User: How does this 64-residue minibinder sit on its target, the BTB domain of human zinc finger and BTB domain-containing protein 24?

Target: GQLVVHSDAHSDTVLASFEDQRKKGFLCDITLIVENVHFRAHKALLAASSEYFSMMFAEEGEIGQSIYMLEGMVADTFGILLEFIYTGYLHASEKSTEQILATAQFLKVYDLVKAYTDFQNNHS

Starting binder: SKERKRELIAELEILKQLIADILEEIGALDKGDEEYEEQYANKMQELRDAVKEFQRVKKEADAQ

The two are predicted to dock like this:
């Protein structure tokens, strides 16, 4: 016979491991500079969660680029968005949510945009 | 020219090493040091300057 086995927790477990790697700088292959702050991250995860980064990395040519300066963003806001990418959780004050949403729309992090829109509709 | 482009690419490799060195120095800063915030800010300015120069040279190389 044939068996199909599924784990509901697998994706969360893997993502938690990537967040642990990020905190340690382990296997991070990109540095992002926003204002006067640097962030280490994994290109594959950024590209999987953000169409902006996906297109940016697709256009690198033969010499890969491991450091990027991002313009037009606030470092604290980017940090919150990066945490969402790695955890699925948005921890922010209500005062900063408009800026976070605008940044997520610019970076095309569609899951965050959808999650926040759903949250607003349920708590209006 | 191809020769000019090769010179610019060589410069890019030097800048990549400079950037890597600055990042290593940032990682070596002692967060418990009273001067950590100032040291970090100074190193970040060096990093931003090096990345701007990298971008400038890359733009010229791409135009060749």
């Amino acid at each position: 016979g044939q068996l199909v086995v599924h784990s509901d927790a697998h994706s969360d477990t893997v993502l938690a491991s990537f967040e642990d790697q990020r905190k340690k700088g382990f296997l991070c292959d990109i540095t992002l500079i926003v204002e006067n702050v640097h962030f280490r991250a994994h290109k594959a995860l950024l590209a999987a969660s953000s169409e902006y980064f996906s297109m940016m990395f697709a256009e690198e040519g033969e010499i890969g680029q491991s450091i990027y300066m991002l313009e037009g963003m606030v470092a604290d806001t980017f940090g919150i968005l990066l945490e969402f990418i790695y955890t699925g959780y948005l921890h922010a004050s209500e005062k900063s949510t408009e800026q976070i949403l605008a940044t997520a729309q610019f970076l095309k992090v569609y899951d965050l945009v959808k999650a926040y829109t759903d949250f607003q509709n349920n708590h209006s | 020219s191809k020769e000019r482009k090769r010179e610019l690419i060589a410069e890019l490799e030097i800048l990549k090493q400079l950037i890597a060195d600055i990042l290593e120095e940032i990682g070596a800063l002692d967060k418990g040091d009273e001067e950590y915030e100032e040291q970090y800010a100074n190193k970040m300015q060096e990093l931003r300057d090096a990345v701007k120069e990298f971008q400038r040279v890359k733009k010229e190389a791409d135009a060749q």

Reply: Mostly through its second helix. Binder Leu47, Val51 and Lys52, with Ile19 from the first helix, cover a hydrophobic patch formed by target strand residues Ile33, Ile67 and Met69. Binder Tyr40 hydrogen-bonds to target His38, and binder Arg48 to the backbone of target Glu35. Binder Met44 lies along target Asn36 to His38, while binder Phe54 meets target loop residue Gln65.

All structures and outcomes here are computed, with no laboratory measurement behind them.

User: Each round builds on the best design so far. Would dropping L23Q+I26Q mean missing a better binder?

Reply: No, predicted binding declines. Leu23 and Ile26, in the binder's first helix, only graze the target. The glutamines hydrogen-bond to target Thr31 and His38 respectively, but binder Tyr40 loses its bonds and packing with that histidine. The new polar contacts may not repay the loss.

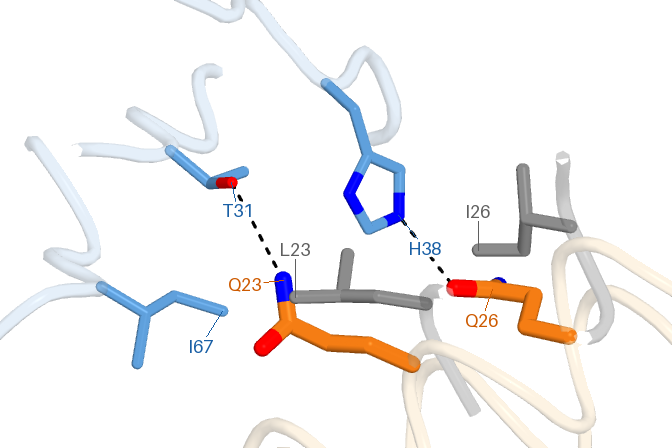
L23Q+I26Q is shown with old side chains in gray, new ones in orange, and target Thr31, His38 and Ile67 in blue. The close-ups each come from a single predicted structure, whose polar contacts are dashed; only those that persist from model to model count as bonds in the text.

User: Would you expect Q45F to destabilise the complex?

Reply: Yes, the predicted loss is large. Gln45, in the binder's second helix, only brushes target Asn36, yet with phenylalanine the binder has no reliable placement. So slight a contact doesn't explain the result.

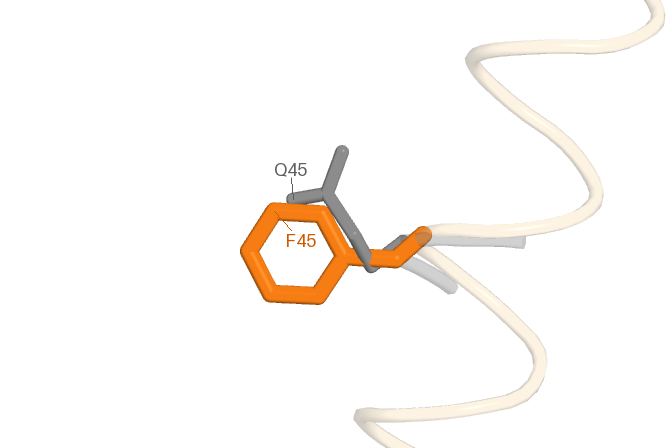
Q45F is shown with no target residue near enough to draw.

User: Give a verdict on E34A+Y40R: tighter, looser or the same?

Reply: Much looser, as predicted binding goes. Binder loop residue Glu34 has no lasting target contact, whereas binder Tyr40 both bonds to and rests against target His38. The variant's pose is uncertain. Losing the aromatic ring is a plausible cause, but neither replacement is tested alone.

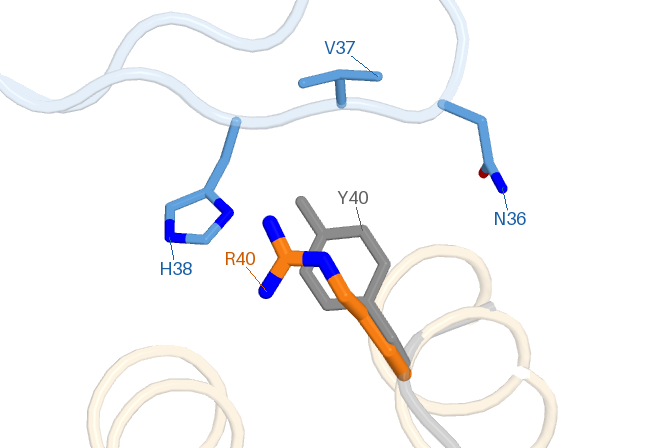
Y40R is overlaid on the earlier pose beside target Asn36, Val37 and His38.

User: I'm tempted to drop D62E. Would I miss a better binder?

Reply: Yes, keep it; it is predicted to bind better. Asp62, near the end of the binder's second helix, makes no steady contact, while glutamate rests against target loop residue Ile63. The charge is unchanged, so the extra methylene probably supplies useful reach. D62E carries forward.

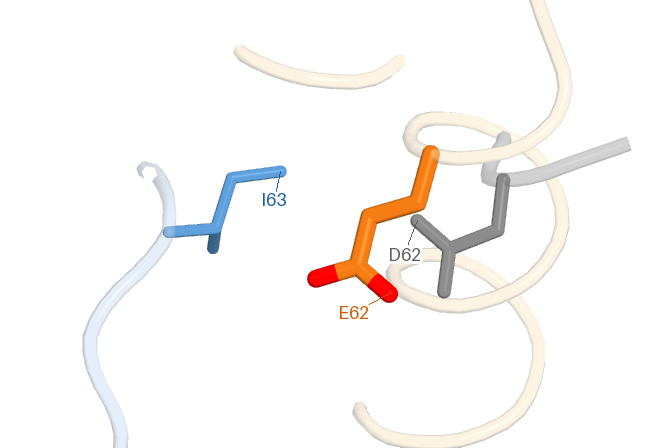
D62E is shown beside target Ile63.

User: Is R48K likely to destabilise the complex?

Reply: No, predicted stability stays about the same. Like the arginine, binder Lys48 lies against target Ile33 and Met69 and hydrogen-bonds to target Asn36, as suits another long, positive side chain. An added bond to the backbone of target Glu35 brings no clear gain, so the design is unchanged this round.

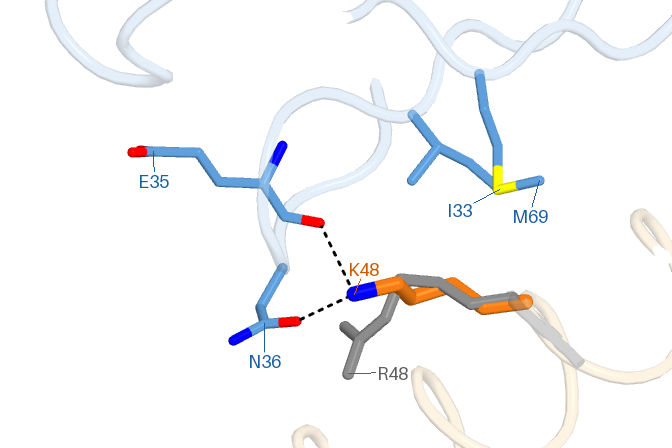
R48K is shown with target Ile33, Glu35, Asn36 and Met69.

User: And your verdict on K16R+R48K?

Reply: Tighter, in the prediction. Lys16 in the binder's first helix has no steady partner, but arginine, with its longer reach, hydrogen-bonds to the backbone of target Gly64. Binder Lys48 repeats the contacts just described. Since R48K alone changes little, the gain seems to need Arg16, by itself or in combination. Both replacements carry forward.

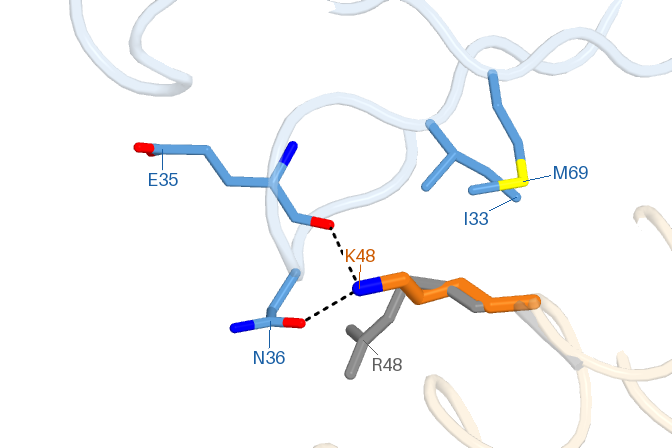
R48K, from K16R+R48K, is shown with target Ile33, Glu35, Asn36 and Met69.

User: Would I lose anything by dropping K52E+E62Y?

Reply: No, drop it; predicted binding falls sharply. Binder position 52 still touches target Met69 despite its reversed charge. Binder Tyr62 trades packing on target Ile63 for hydrogen bonds to the backbone of target Glu62 and Ile63, and binder Lys58 gains one to target Gln65. These contacts don't explain so large a fall or show which replacement causes it.

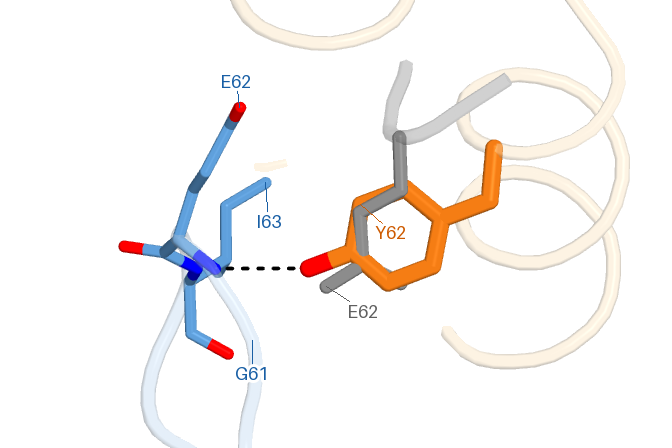
Binder E62Y is shown beside target Gly61, Glu62 and Ile63.

User: Would K58F make the complex less stable?

Reply: Yes, much less stable in the prediction. Binder Lys58 rests on target Ile63. Phenylalanine also reaches target Glu60 and Ser66, and the pose shifts. New packing appears elsewhere, but binder Lys5 loses its salt bridge to target Glu62, and binder Arg16 its bond to target Gly64. The ring may be too bulky beside this loop.

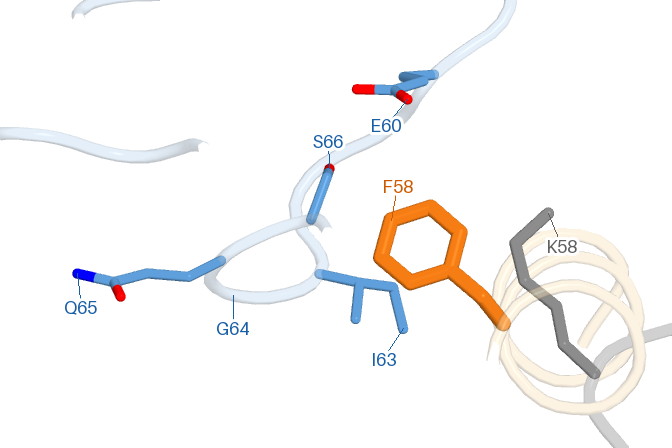
K58F is shown with target Glu60, Ile63, Gln65 and Ser66.

User: Tighter, looser or the same for V51L+K52D?

Reply: Predicted to be far looser. Binder Val51 sits on target Ile67 and Met69, and binder Lys52 on that methionine too. After the replacements, no dependable pose emerges. Leucine might crowd the patch, or the short, charged aspartate might suit methionine poorly; their effects can't be separated.

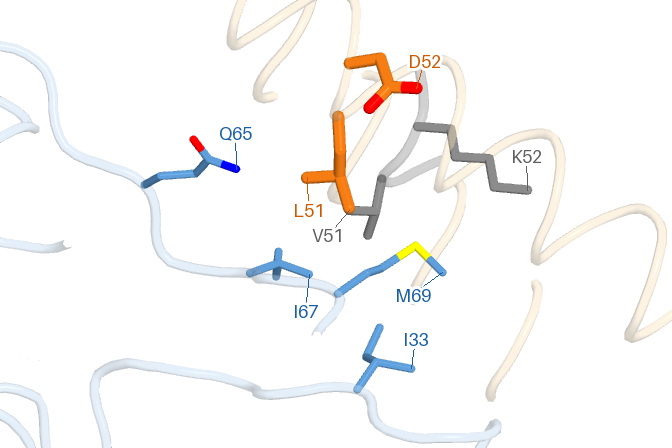
V51L+K52D is shown with target Ile33, Gln65, Ile67 and Met69.

User: If I leave out K58V, am I missing a better binder?

Reply: Yes, predicted binding improves. Where binder Lys58 touches target Ile63, valine touches target Gln65 as well. The pose shifts: binder Arg16 switches its bond from target Gly64 to Ser66, and binder Leu23 settles on target Ile33 and His38, while binder Leu12 and Ile19 lose packing. A compact, branched hydrophobe seems to fit this loop better than lysine or phenylalanine. K58V joins the best design so far.

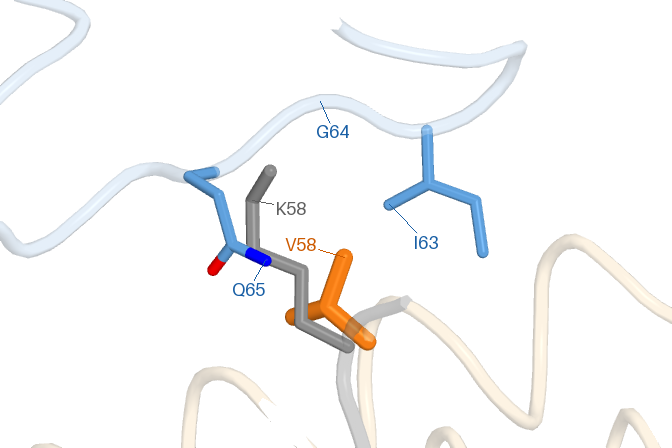
K58V is shown near target Ile63, Gly64 and Gln65, with the old binder overlaid on the new pose.

User: Would you expect K48N+F54M to destabilise the complex?

Reply: Yes, a large loss is expected. Binder Asn48 still meets target Met69, and binder Met54 still meets target Ile67. However, binder Gln55 loses its hydrogen bonds to target Gln65 and Ile67, and binder Ile26 leaves target Asn36. The smaller side chains may support those surrounding contacts less well.

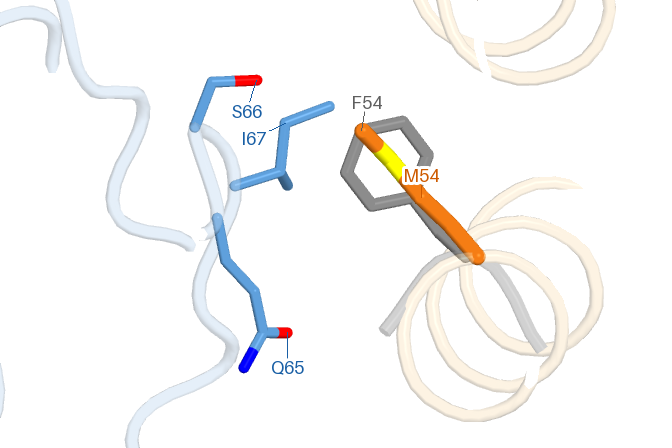
F54M is shown beside target Gln65, Ser66 and Ile67.

User: What is the verdict on E13K?

Reply: About the same predicted binding. Neither glutamate nor lysine at this position in the binder's first helix holds a target contact, which probably explains why reversing the charge matters little. It isn't adopted.

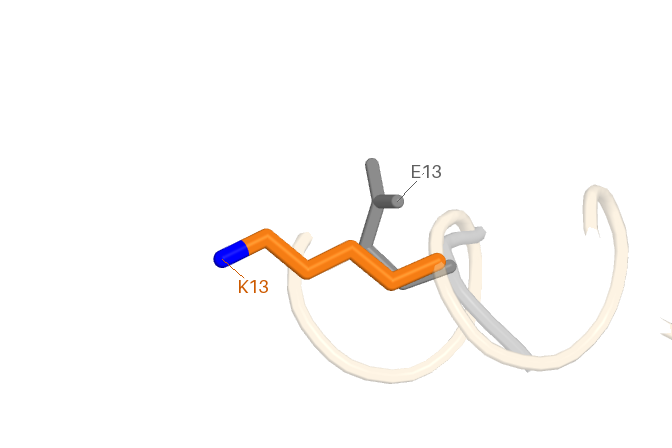
E13K is shown with no target residue close enough to include.

User: Would skipping F54Y cost me a better binder?

Reply: No, predicted binding weakens. Binder Tyr54 keeps the ring's contact with target Ile67, adds target Gln65 and hydrogen-bonds to target Ser66. But binder Gln55 loses its bonds to target Gln65 and Ile67, and binder Val51 moves from target Ile67 to Met69. Accommodating the hydroxyl appears to cost more than it gains.

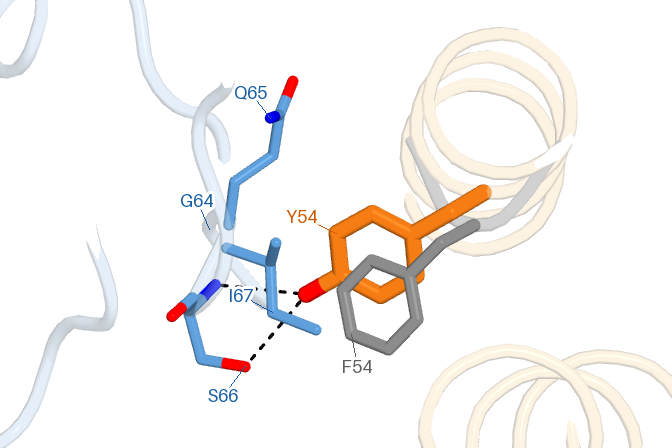
F54Y is shown with target Gly64, Gln65, Ser66 and Ile67.

User: Does Q55T destabilise the complex?

Reply: Yes, it is predicted to. Binder Gln55 hydrogen-bonds to the backbone of target Ile67 and, through its own backbone, to target Gln65. Threonine bonds to that glutamine but seems too short to reach the strand's backbone. Binder Val51 and Val58 also lose some packing.

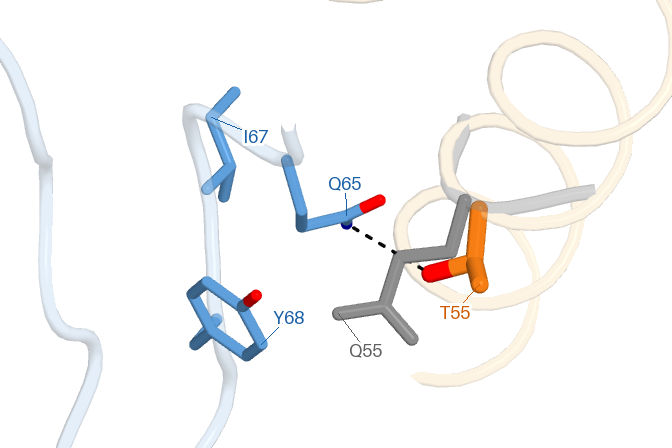
Q55T is shown beside target Gln65, Ile67 and Tyr68.

User: Is L23F+V58I tighter, looser or the same?

Reply: About the same, by prediction. Binder Phe23 keeps leucine's contacts with target Ile33, Asn36 and His38 and adds target Val37, though binder Ile26 loses target Asn36. Binder Ile58 covers target Ile63 and Gln65 as valine does. The larger hydrophobes seem tolerated together, but aren't carried forward.

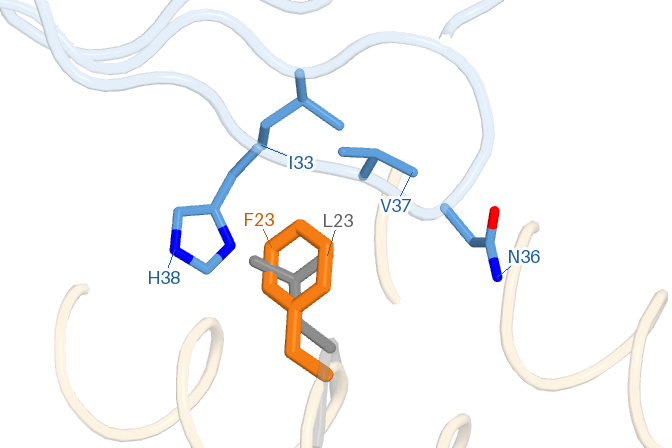
L23F is shown with target Ile33, Asn36, Val37 and His38.

User: Would dropping M44Q mean missing an improvement?

Reply: No, modelled binding declines. Binder Met44 lies against target Glu35 and Asn36, whereas glutamine only skims the asparagine. Although that loop is polar, it seems to favor methionine's flexible, nonpolar surface over an amide that finds no hydrogen bond there.

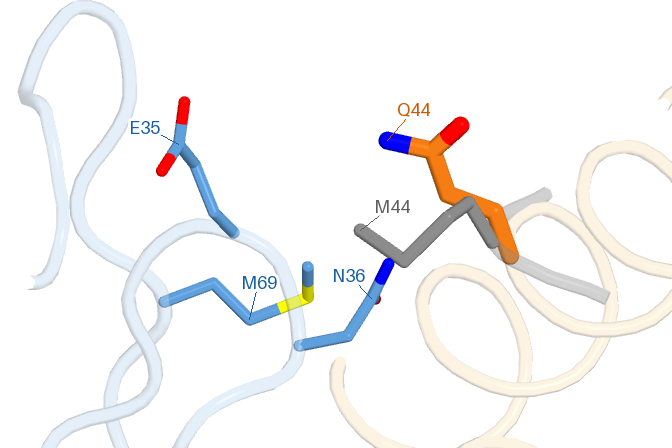
M44Q is shown near target Glu35, Asn36 and Met69.

User: Should I expect F54A+Q55I to destabilise the complex?

Reply: Yes, severely, according to the prediction. Alanine removes the binder ring resting on target Ile67, and isoleucine's side chain cannot replace glutamine's bond to that residue's backbone. The variant can't be placed with confidence, plausibly because both holds go at once.

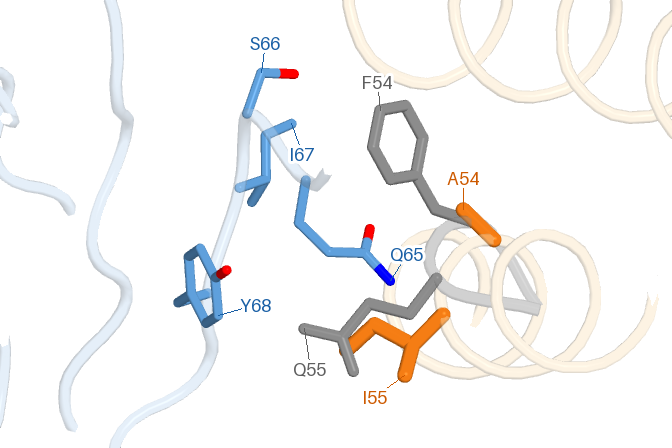
F54A+Q55I is shown with target Gln65, Ser66, Ile67 and Tyr68.

User: Your verdict on I26N?

Reply: Predicted binding is about the same. Binder Ile26 leans on target Asn36, and asparagine keeps that contact while adding a hydrogen bond. The bond may merely offset the cost of drawing two amides away from water. Binder Ile26 stays.

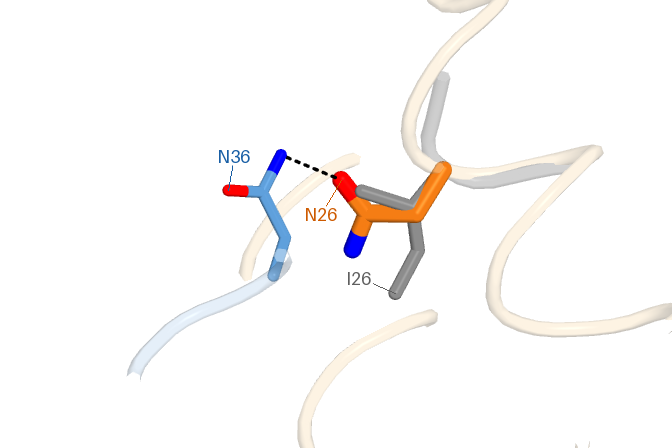
I26N is shown beside target Asn36.

User: Would dropping K5R mean missing a better binder?

Reply: No, it is predicted to bind about the same. Lys5, early in the binder's first helix, forms a salt bridge with target Glu62, while arginine has no persistent contact. The bridge therefore seems to contribute little. Binder Lys5 is kept.

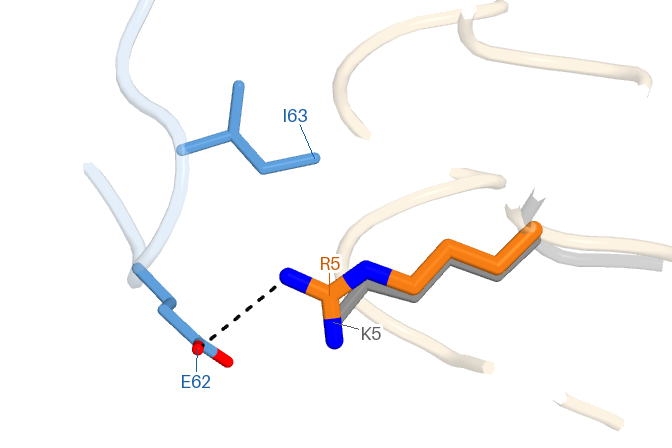
K5R is shown near target Glu62 and Ile63.

User: Which design is best overall?

Reply: The one carrying K16R+R48K+K58V+D62E. It is predicted to bind far better than the start, with a confidently modelled interface.

Final binder: SKERKRELIAELEILRQLIADILEEIGALDKGDEEYEEQYANKMQELKDAVKEFQRVVKEAEAQ

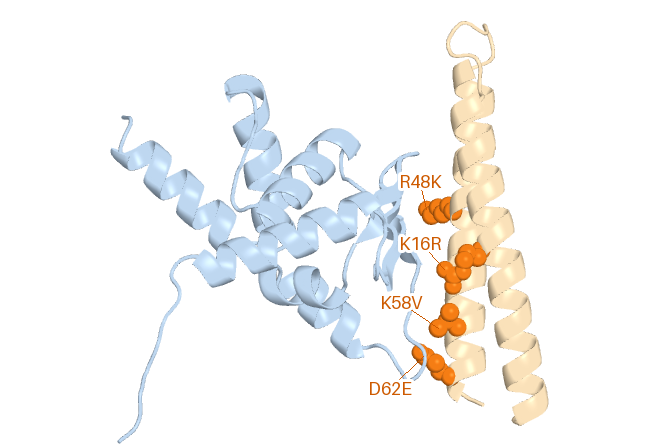
The whole final complex is shown with the target in pale blue, the binder in pale orange, and the side chains that differ from the start as orange spheres.

User: What does this target want from a binder?

Reply: The predictions favor a helix covering target Ile33, Ile67 and Met69 with hydrophobic binder Leu47, Val51 and Phe54, flanked by lysine or arginine at position 48. Binder Gln55 supplies an amide long enough to reach the target strand's backbone. Around target Asn36, they favor keeping binder Tyr40, Met44 and a hydrophobe at position 23.

Along the target loop from Gly61 to Ser66, they favor a compact, branched hydrophobe at binder position 58, plus the reach of binder Glu62 and probably Arg16. Binder positions 5, 13 and 26 tolerate the single replacements tried.

The predictions disfavor phenylalanine at binder positions 45 and 58, glutamine at 44, tyrosine at 54 and threonine at 55. Acidic residues at binder position 52 are suspect too, though tried only in pairs. An extra hydrogen bond is no assurance of a predicted gain, especially when existing contacts are lost with it.